Substitutions in a minibinder against a Pseudomonas DUF3892 domain-containing protein

The target was a DUF3892 domain-containing protein from Pseudomonas.

Target sequence: MTEYYVTAVRHNKEDSRIIALQVRRRILEEQKVGPRVGSSREFIADLISSKTATFKTATYNKQKKFWEAGALVHVVGDNFLSTDRNDETKDNLGELPPF

Starting binder sequence: DEEDNIVFDGNDPVGNIAIRVLLQARRAQRRLRRRGIRLSRRQIRRFVRQRFRQAARAEGLSPADQNATLRAIIEQLLAEQ

All structures and binding effects were predicted from computer models of the interface, and none was measured.

1. The first step combined D4I, N5E and L23E. In the binder's N-terminal loop, D4 had made backbone hydrogen bonds to target Y60 and W67, while N5 had hydrogen-bonded to target R24, rested against K32 and V33, and paired backbones with V33. Binder L23, in helix 1, had touched target K64. Predicted binding was far weaker than for the starting design. No reliable complex emerged, and no single substitution could be blamed.

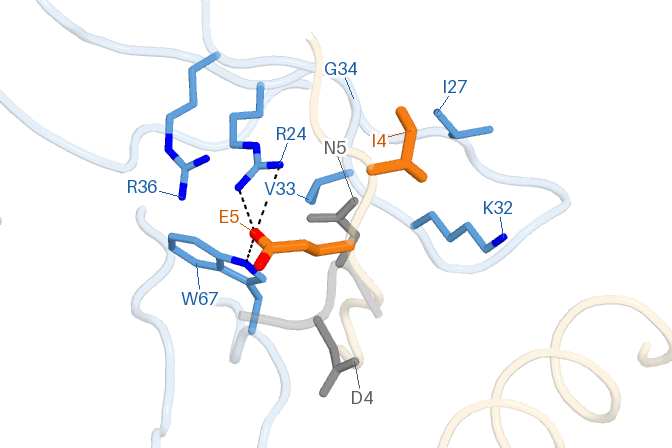
Binder substitutions N5E and D4I near target R24, K32, V33 and W67, with old side chains gray, new ones orange and target residues blue. Throughout, dashed lines are the polar contacts of just the one model drawn; some don't hold up in repeat predictions, and the text doesn't count them.

2. N11K changed a binder loop residue with no stable target contact. The variant was probably indistinguishable in affinity from the starting design. The lysine only grazed target A69 and G70, and binder D9 lost its salt bridge to target K56. The added charge apparently found no useful partner, and it was not kept.

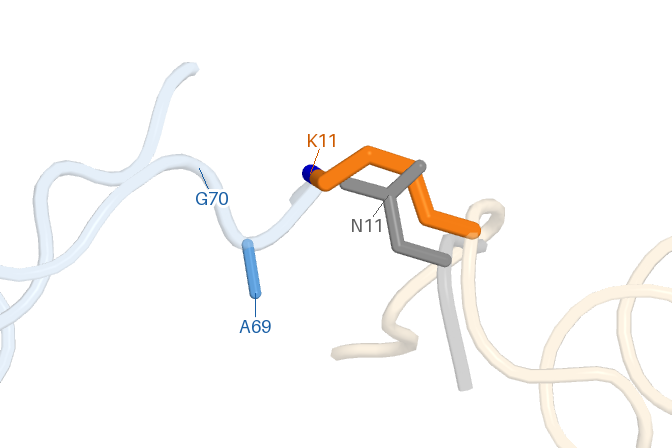
Binder substitution N11K with target A69 and G70.

3. I6P replaced a binder loop isoleucine that lay against target F66 and shared a backbone hydrogen bond with W67. In the model, it appeared to impair binding severely. The binder could not be placed with confidence. Proline restricts the backbone, which the loop, with its neighboring residues unchanged, may have been unable to accommodate.

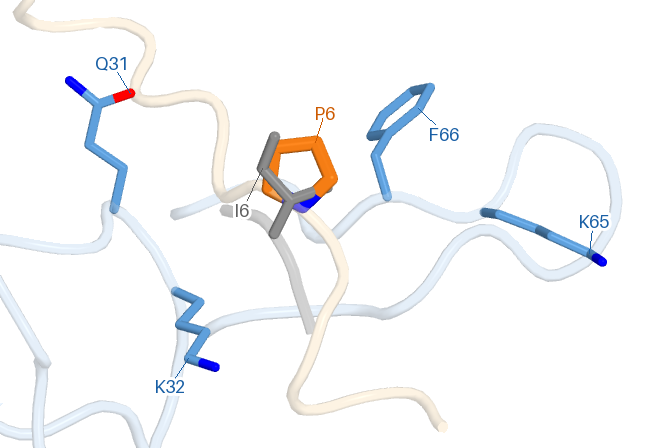
Binder substitution I6P with target Q31, K32, K65 and F66.

4. N5M, L23E and R26E were introduced together. Binder N5 had engaged target R24, K32 and V33; in helix 1, L23 had touched target K64 and R26 had hydrogen-bonded to its backbone. Association with the target was expected to weaken greatly. No dependable binding arrangement was found. Methionine added bulk and glutamate could not donate the arginine's hydrogen bond, but these effects were not separable.

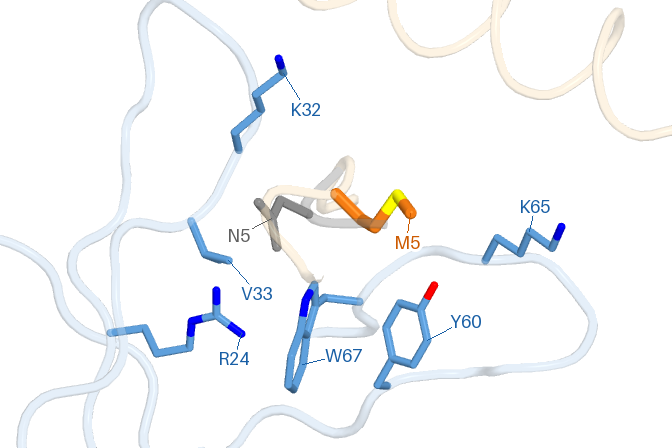
Binder substitution N5M with target R24, K32, V33 and W67.

5. The binder was altered by N5L alone, replacing the asparagine that contacted target R24, K32 and V33. Its predicted grip was thereby loosened drastically. The models again gave no trustworthy complex. Glutamate, methionine and leucine had now all appeared here in much poorer variants, suggesting little tolerance for bulk, although only leucine was tested in isolation.

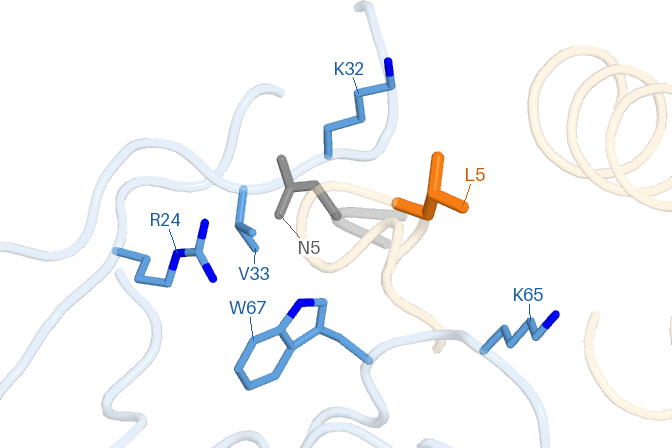
Binder substitution N5L with target R24, K32, V33 and W67.

6. T69S removed a methyl group from a threonine in binder helix 3 that both leaned on target Q31 and hydrogen-bonded to it. Under this substitution, computed binding was better. Serine kept the hydrogen bond but gave up the packing, and binder A68 left target E29. The smaller side chain may have let the hydroxyl meet Q31 more comfortably. This variant became the working design.

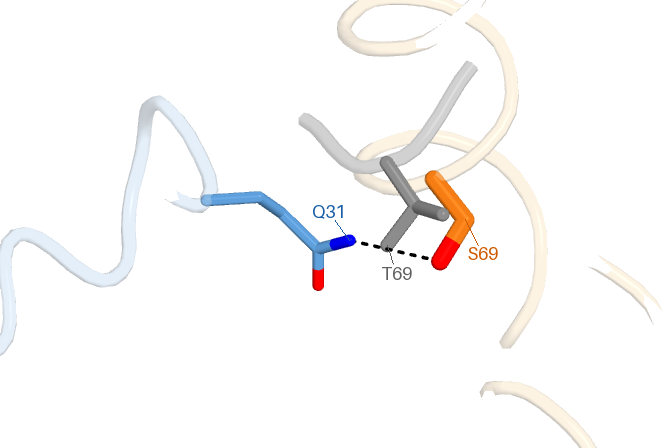
Binder substitution T69S with target Q31.

7. I19V shortened a residue in binder helix 1 that rested on target F66. Predicted binding strength seemed much lower than for the working design. Valine still reached F66, while packing against target Q31 passed from binder V7 to F8. The missing carbon may have left the hydrophobic cluster around F66 underfilled, though the contacts hardly explained so large a loss.

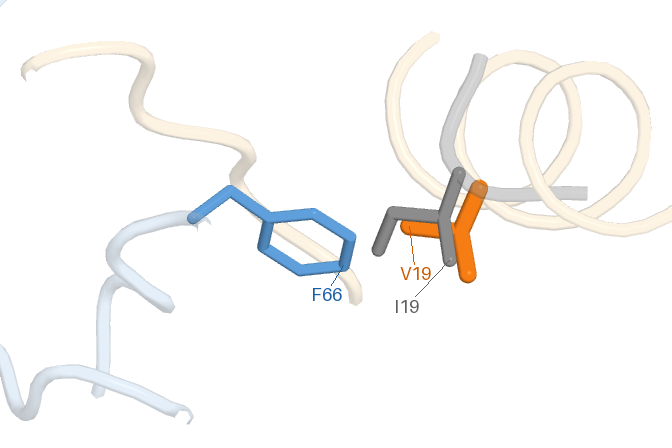
Binder substitution I19V with target F66.

8. I6P was tried again, now alongside S69, replacing the binder isoleucine that met target F66 and W67. The variant was probably far looser than the working design. As before, the complex could not be modeled reliably, so the serine in helix 3 had apparently not helped the loop accept proline.

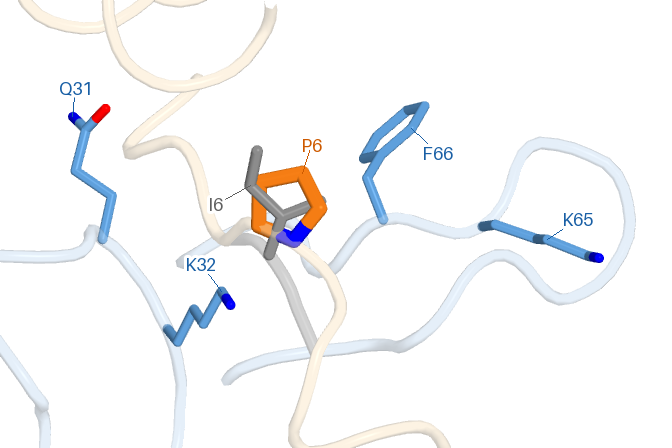
Binder substitution I6P with target Q31, K32, K65 and F66.

9. E3D shortened an acidic binder loop residue. E3 had met target R36 and Y60 at the start but had no persistent partner in the working design. The modeled substitution appeared to impair binding. Aspartate also lacked a steady contact, and binder N5 stopped packing against target V33. An indirect disturbance of the loop was possible, but the cause remained unclear.

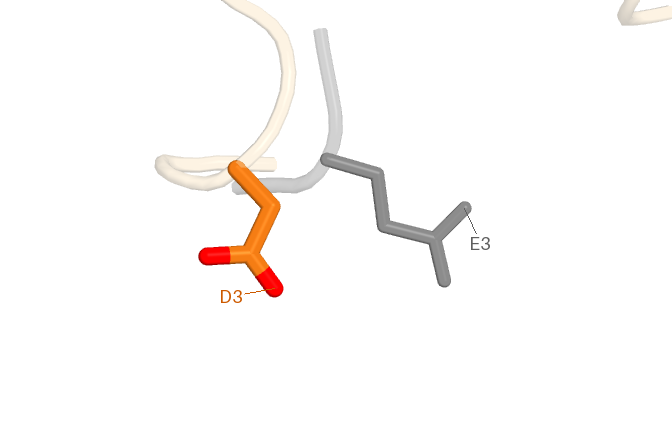
Binder substitution E3D, with no target residue close enough to be drawn.

10. S69D placed a charge where the binder's serine had hydrogen-bonded to target Q31. Binding was predicted to weaken sharply. Aspartate lost that bond, made a backbone hydrogen bond with target E29, and lay against the like-charged E30. Among other rearrangements, binder N5, V7 and L22 lost packing with target V33, Q31 and F66, respectively. Repulsion from this acidic patch probably helped unsettle the interface.

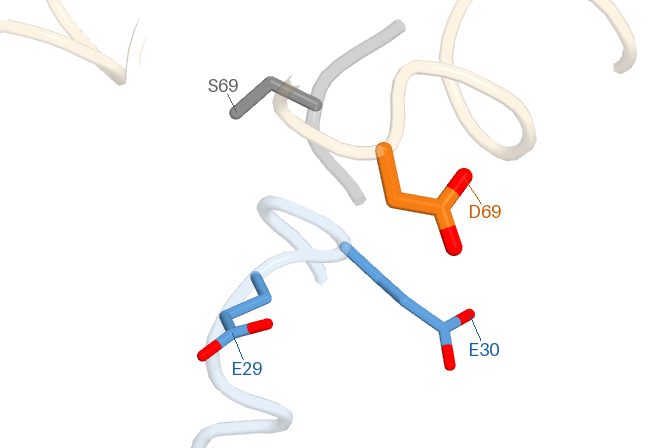
Binder substitution S69D with target E29 and E30, the old binder laid onto the new pose.

11. The binder was altered by E2W, at a loop glutamate that lay against target Y60. Its computed hold on the target was loosened greatly. No convincing placement was obtained. A large, neutral ring may have suited this position poorly, given the basic target residues nearby.

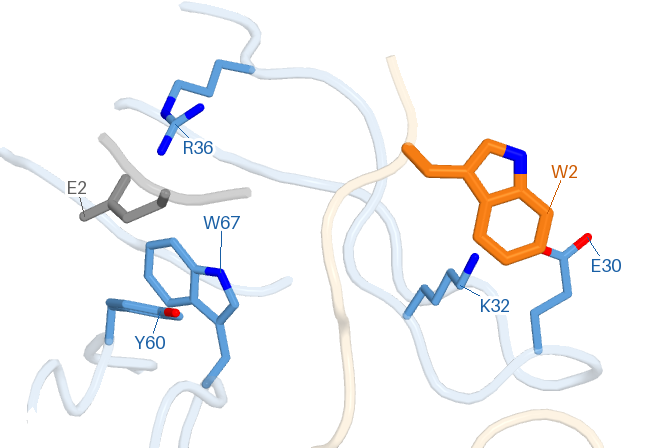
Binder substitution E2W with target K32, R36, Y60 and W67, the variant laid onto the earlier design's pose.

12. This step combined N5A, I6P and A68R. Binder N5 had contacted target R24, K32 and V33, I6 had met F66 and W67, and A68 in helix 3 had only brushed Q31. Under these substitutions, predicted binding was better, and the variant became the working design. A5 now rested on target Y60, while P6 preserved both the F66 contact and the W67 backbone bond. Binder R68 lay along target L28, E29 and Q31, forming a salt bridge with E29. Binder E2 took over from D4 in bonding to target W67, and V7 left target V33. The small alanine may have let the loop accommodate proline, or the arginine may have compensated for it; no substitution could be credited alone.

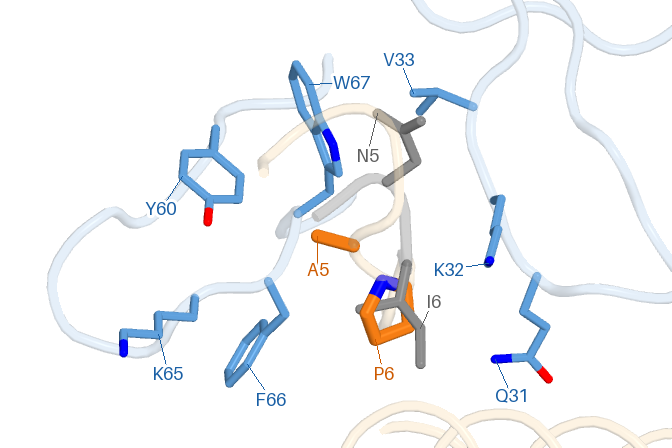
Binder substitutions N5A and I6P with target K32, V33, Y60, F66 and W67.

13. E3L, D4E and L22F followed. Binder E3 by then formed salt bridges with target R24 and R36, D4 scarcely reached K32, and L22 in helix 1 touched F66. Predicted binding strength seemed far below that of the working design. L3 lay against target G34 and P35, E4 formed a salt bridge with K32, and F22 stayed on F66. Binder R68 lost its bridge to target E29. The lost charge pairs plausibly outweighed the new one, although the larger residue at 22 could also have contributed.

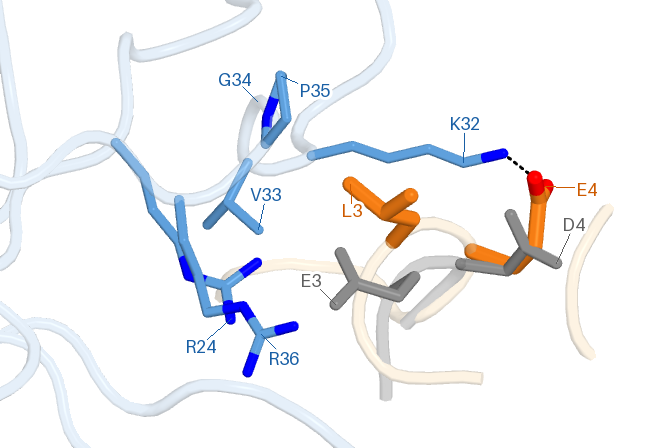
Binder substitutions E3L and D4E with target R24, K32, G34, P35 and R36.

14. P6K, V7I and R26K were made together. Binder P6 had met target F66 and W67; V7 had nestled among Y5, Q31, K32 and W67, pairing backbones with Q31; and R26 had bonded to the K64 backbone. The variant was probably looser than the working design. I7 additionally reached target V33 and A69, and K26 kept the K64 bond. However, K6 left F66, bonding to the target E30 backbone and approaching the like-charged K32, while binder R68 lost packing with E29 and Q31. Repulsion and lost packing may have offset the added contacts.

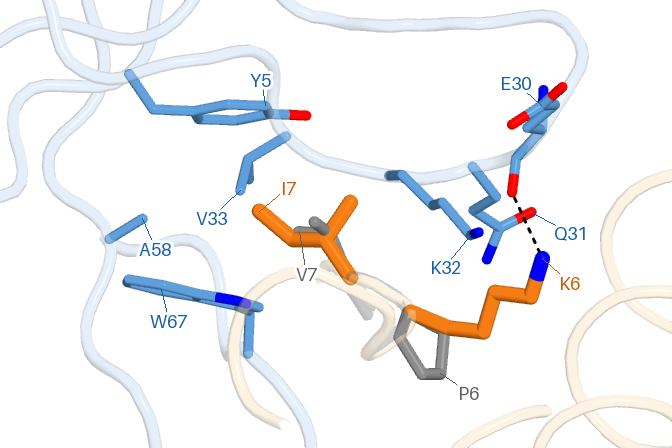
Binder substitutions V7I and P6K with target Y5, E30, Q31, K32 and W67.

15. Next came E2W, P6Y and V7L. Binder E2 had formed a salt bridge with target R36 and contacted Y60 and W67, P6 had met F66 and W67, and V7 had sat among Y5, Q31, K32 and W67. Together they appeared to impair modeled binding severely. The binder shifted: W2 lay against target R24, P35 and W67, Y6 turned from F66 to K32, and L7 touched Y5, V33 and W67. Binder I19 also left target F66, and D1 replaced E3 in pairing with R36. The bulkier loop probably no longer fitted its former seat.

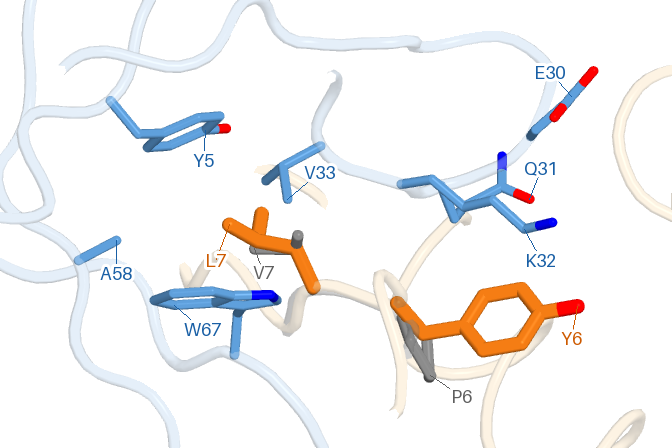
Binder substitutions V7L and P6Y with target Y5, Q31, K32, V33 and W67.

16. G10P replaced a binder loop glycine that had no consistent target contact. Binding was predicted to strengthen. Proline added a contact with target E68 and may also have stiffened the loop just beyond the residues paired with the target backbone. The substitution was kept.

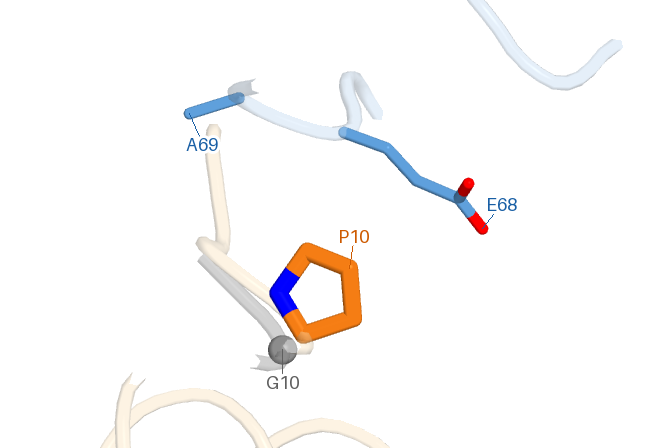
Binder substitution G10P with target E68 and A69.

This last variant was the best overall, with a confidently modeled interface and predicted binding far better than at the start. It carried N5A, I6P, G10P, A68R and T69S.

Final binder sequence: DEEDAPVFDPNDPVGNIAIRVLLQARRAQRRLRRRGIRLSRRQIRRFVRQRFRQAARAEGLSPADQNRSLRAIIEQLLAEQ

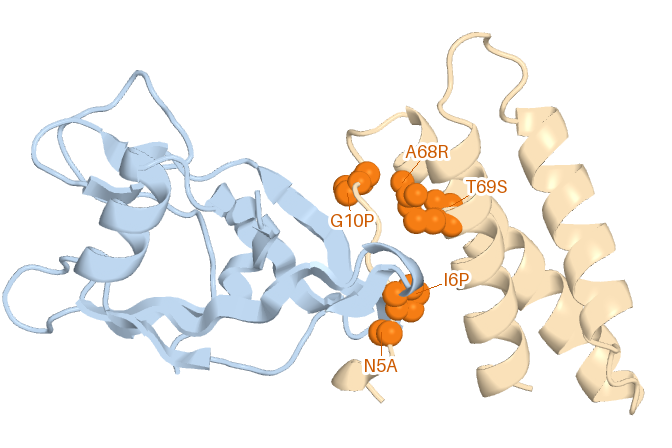
The final complex, with the target pale blue, the binder pale orange and side chains that differ from the start as orange spheres.

The predictions favored a binder whose residues 6 to 8 paired backbones with target Q31, W67 and A69, with valine at 7. Hydrophobic binder residues P6, F8, I19 and L22 surrounded target F66, and R26 bonded to the K64 backbone. Acidic binder residues met basic partners: E2 and E3 at target R36, E3 also at R24, and D9 at K56. In helix 3, the models favored a small, neutral hydroxyl at 69 for target Q31, with R68 against target E29 and R71 forming the final salt bridge to it. Proline suited position 10, but at 6 it was accepted only in the company of A5 and R68.

The predictions disfavored bulky residues at binder position 5, tryptophan at 2, shorter side chains at 3 and 19, and an acid at 69. Lysine or tyrosine at 6 also accompanied weaker predicted binding, though neither was tested alone.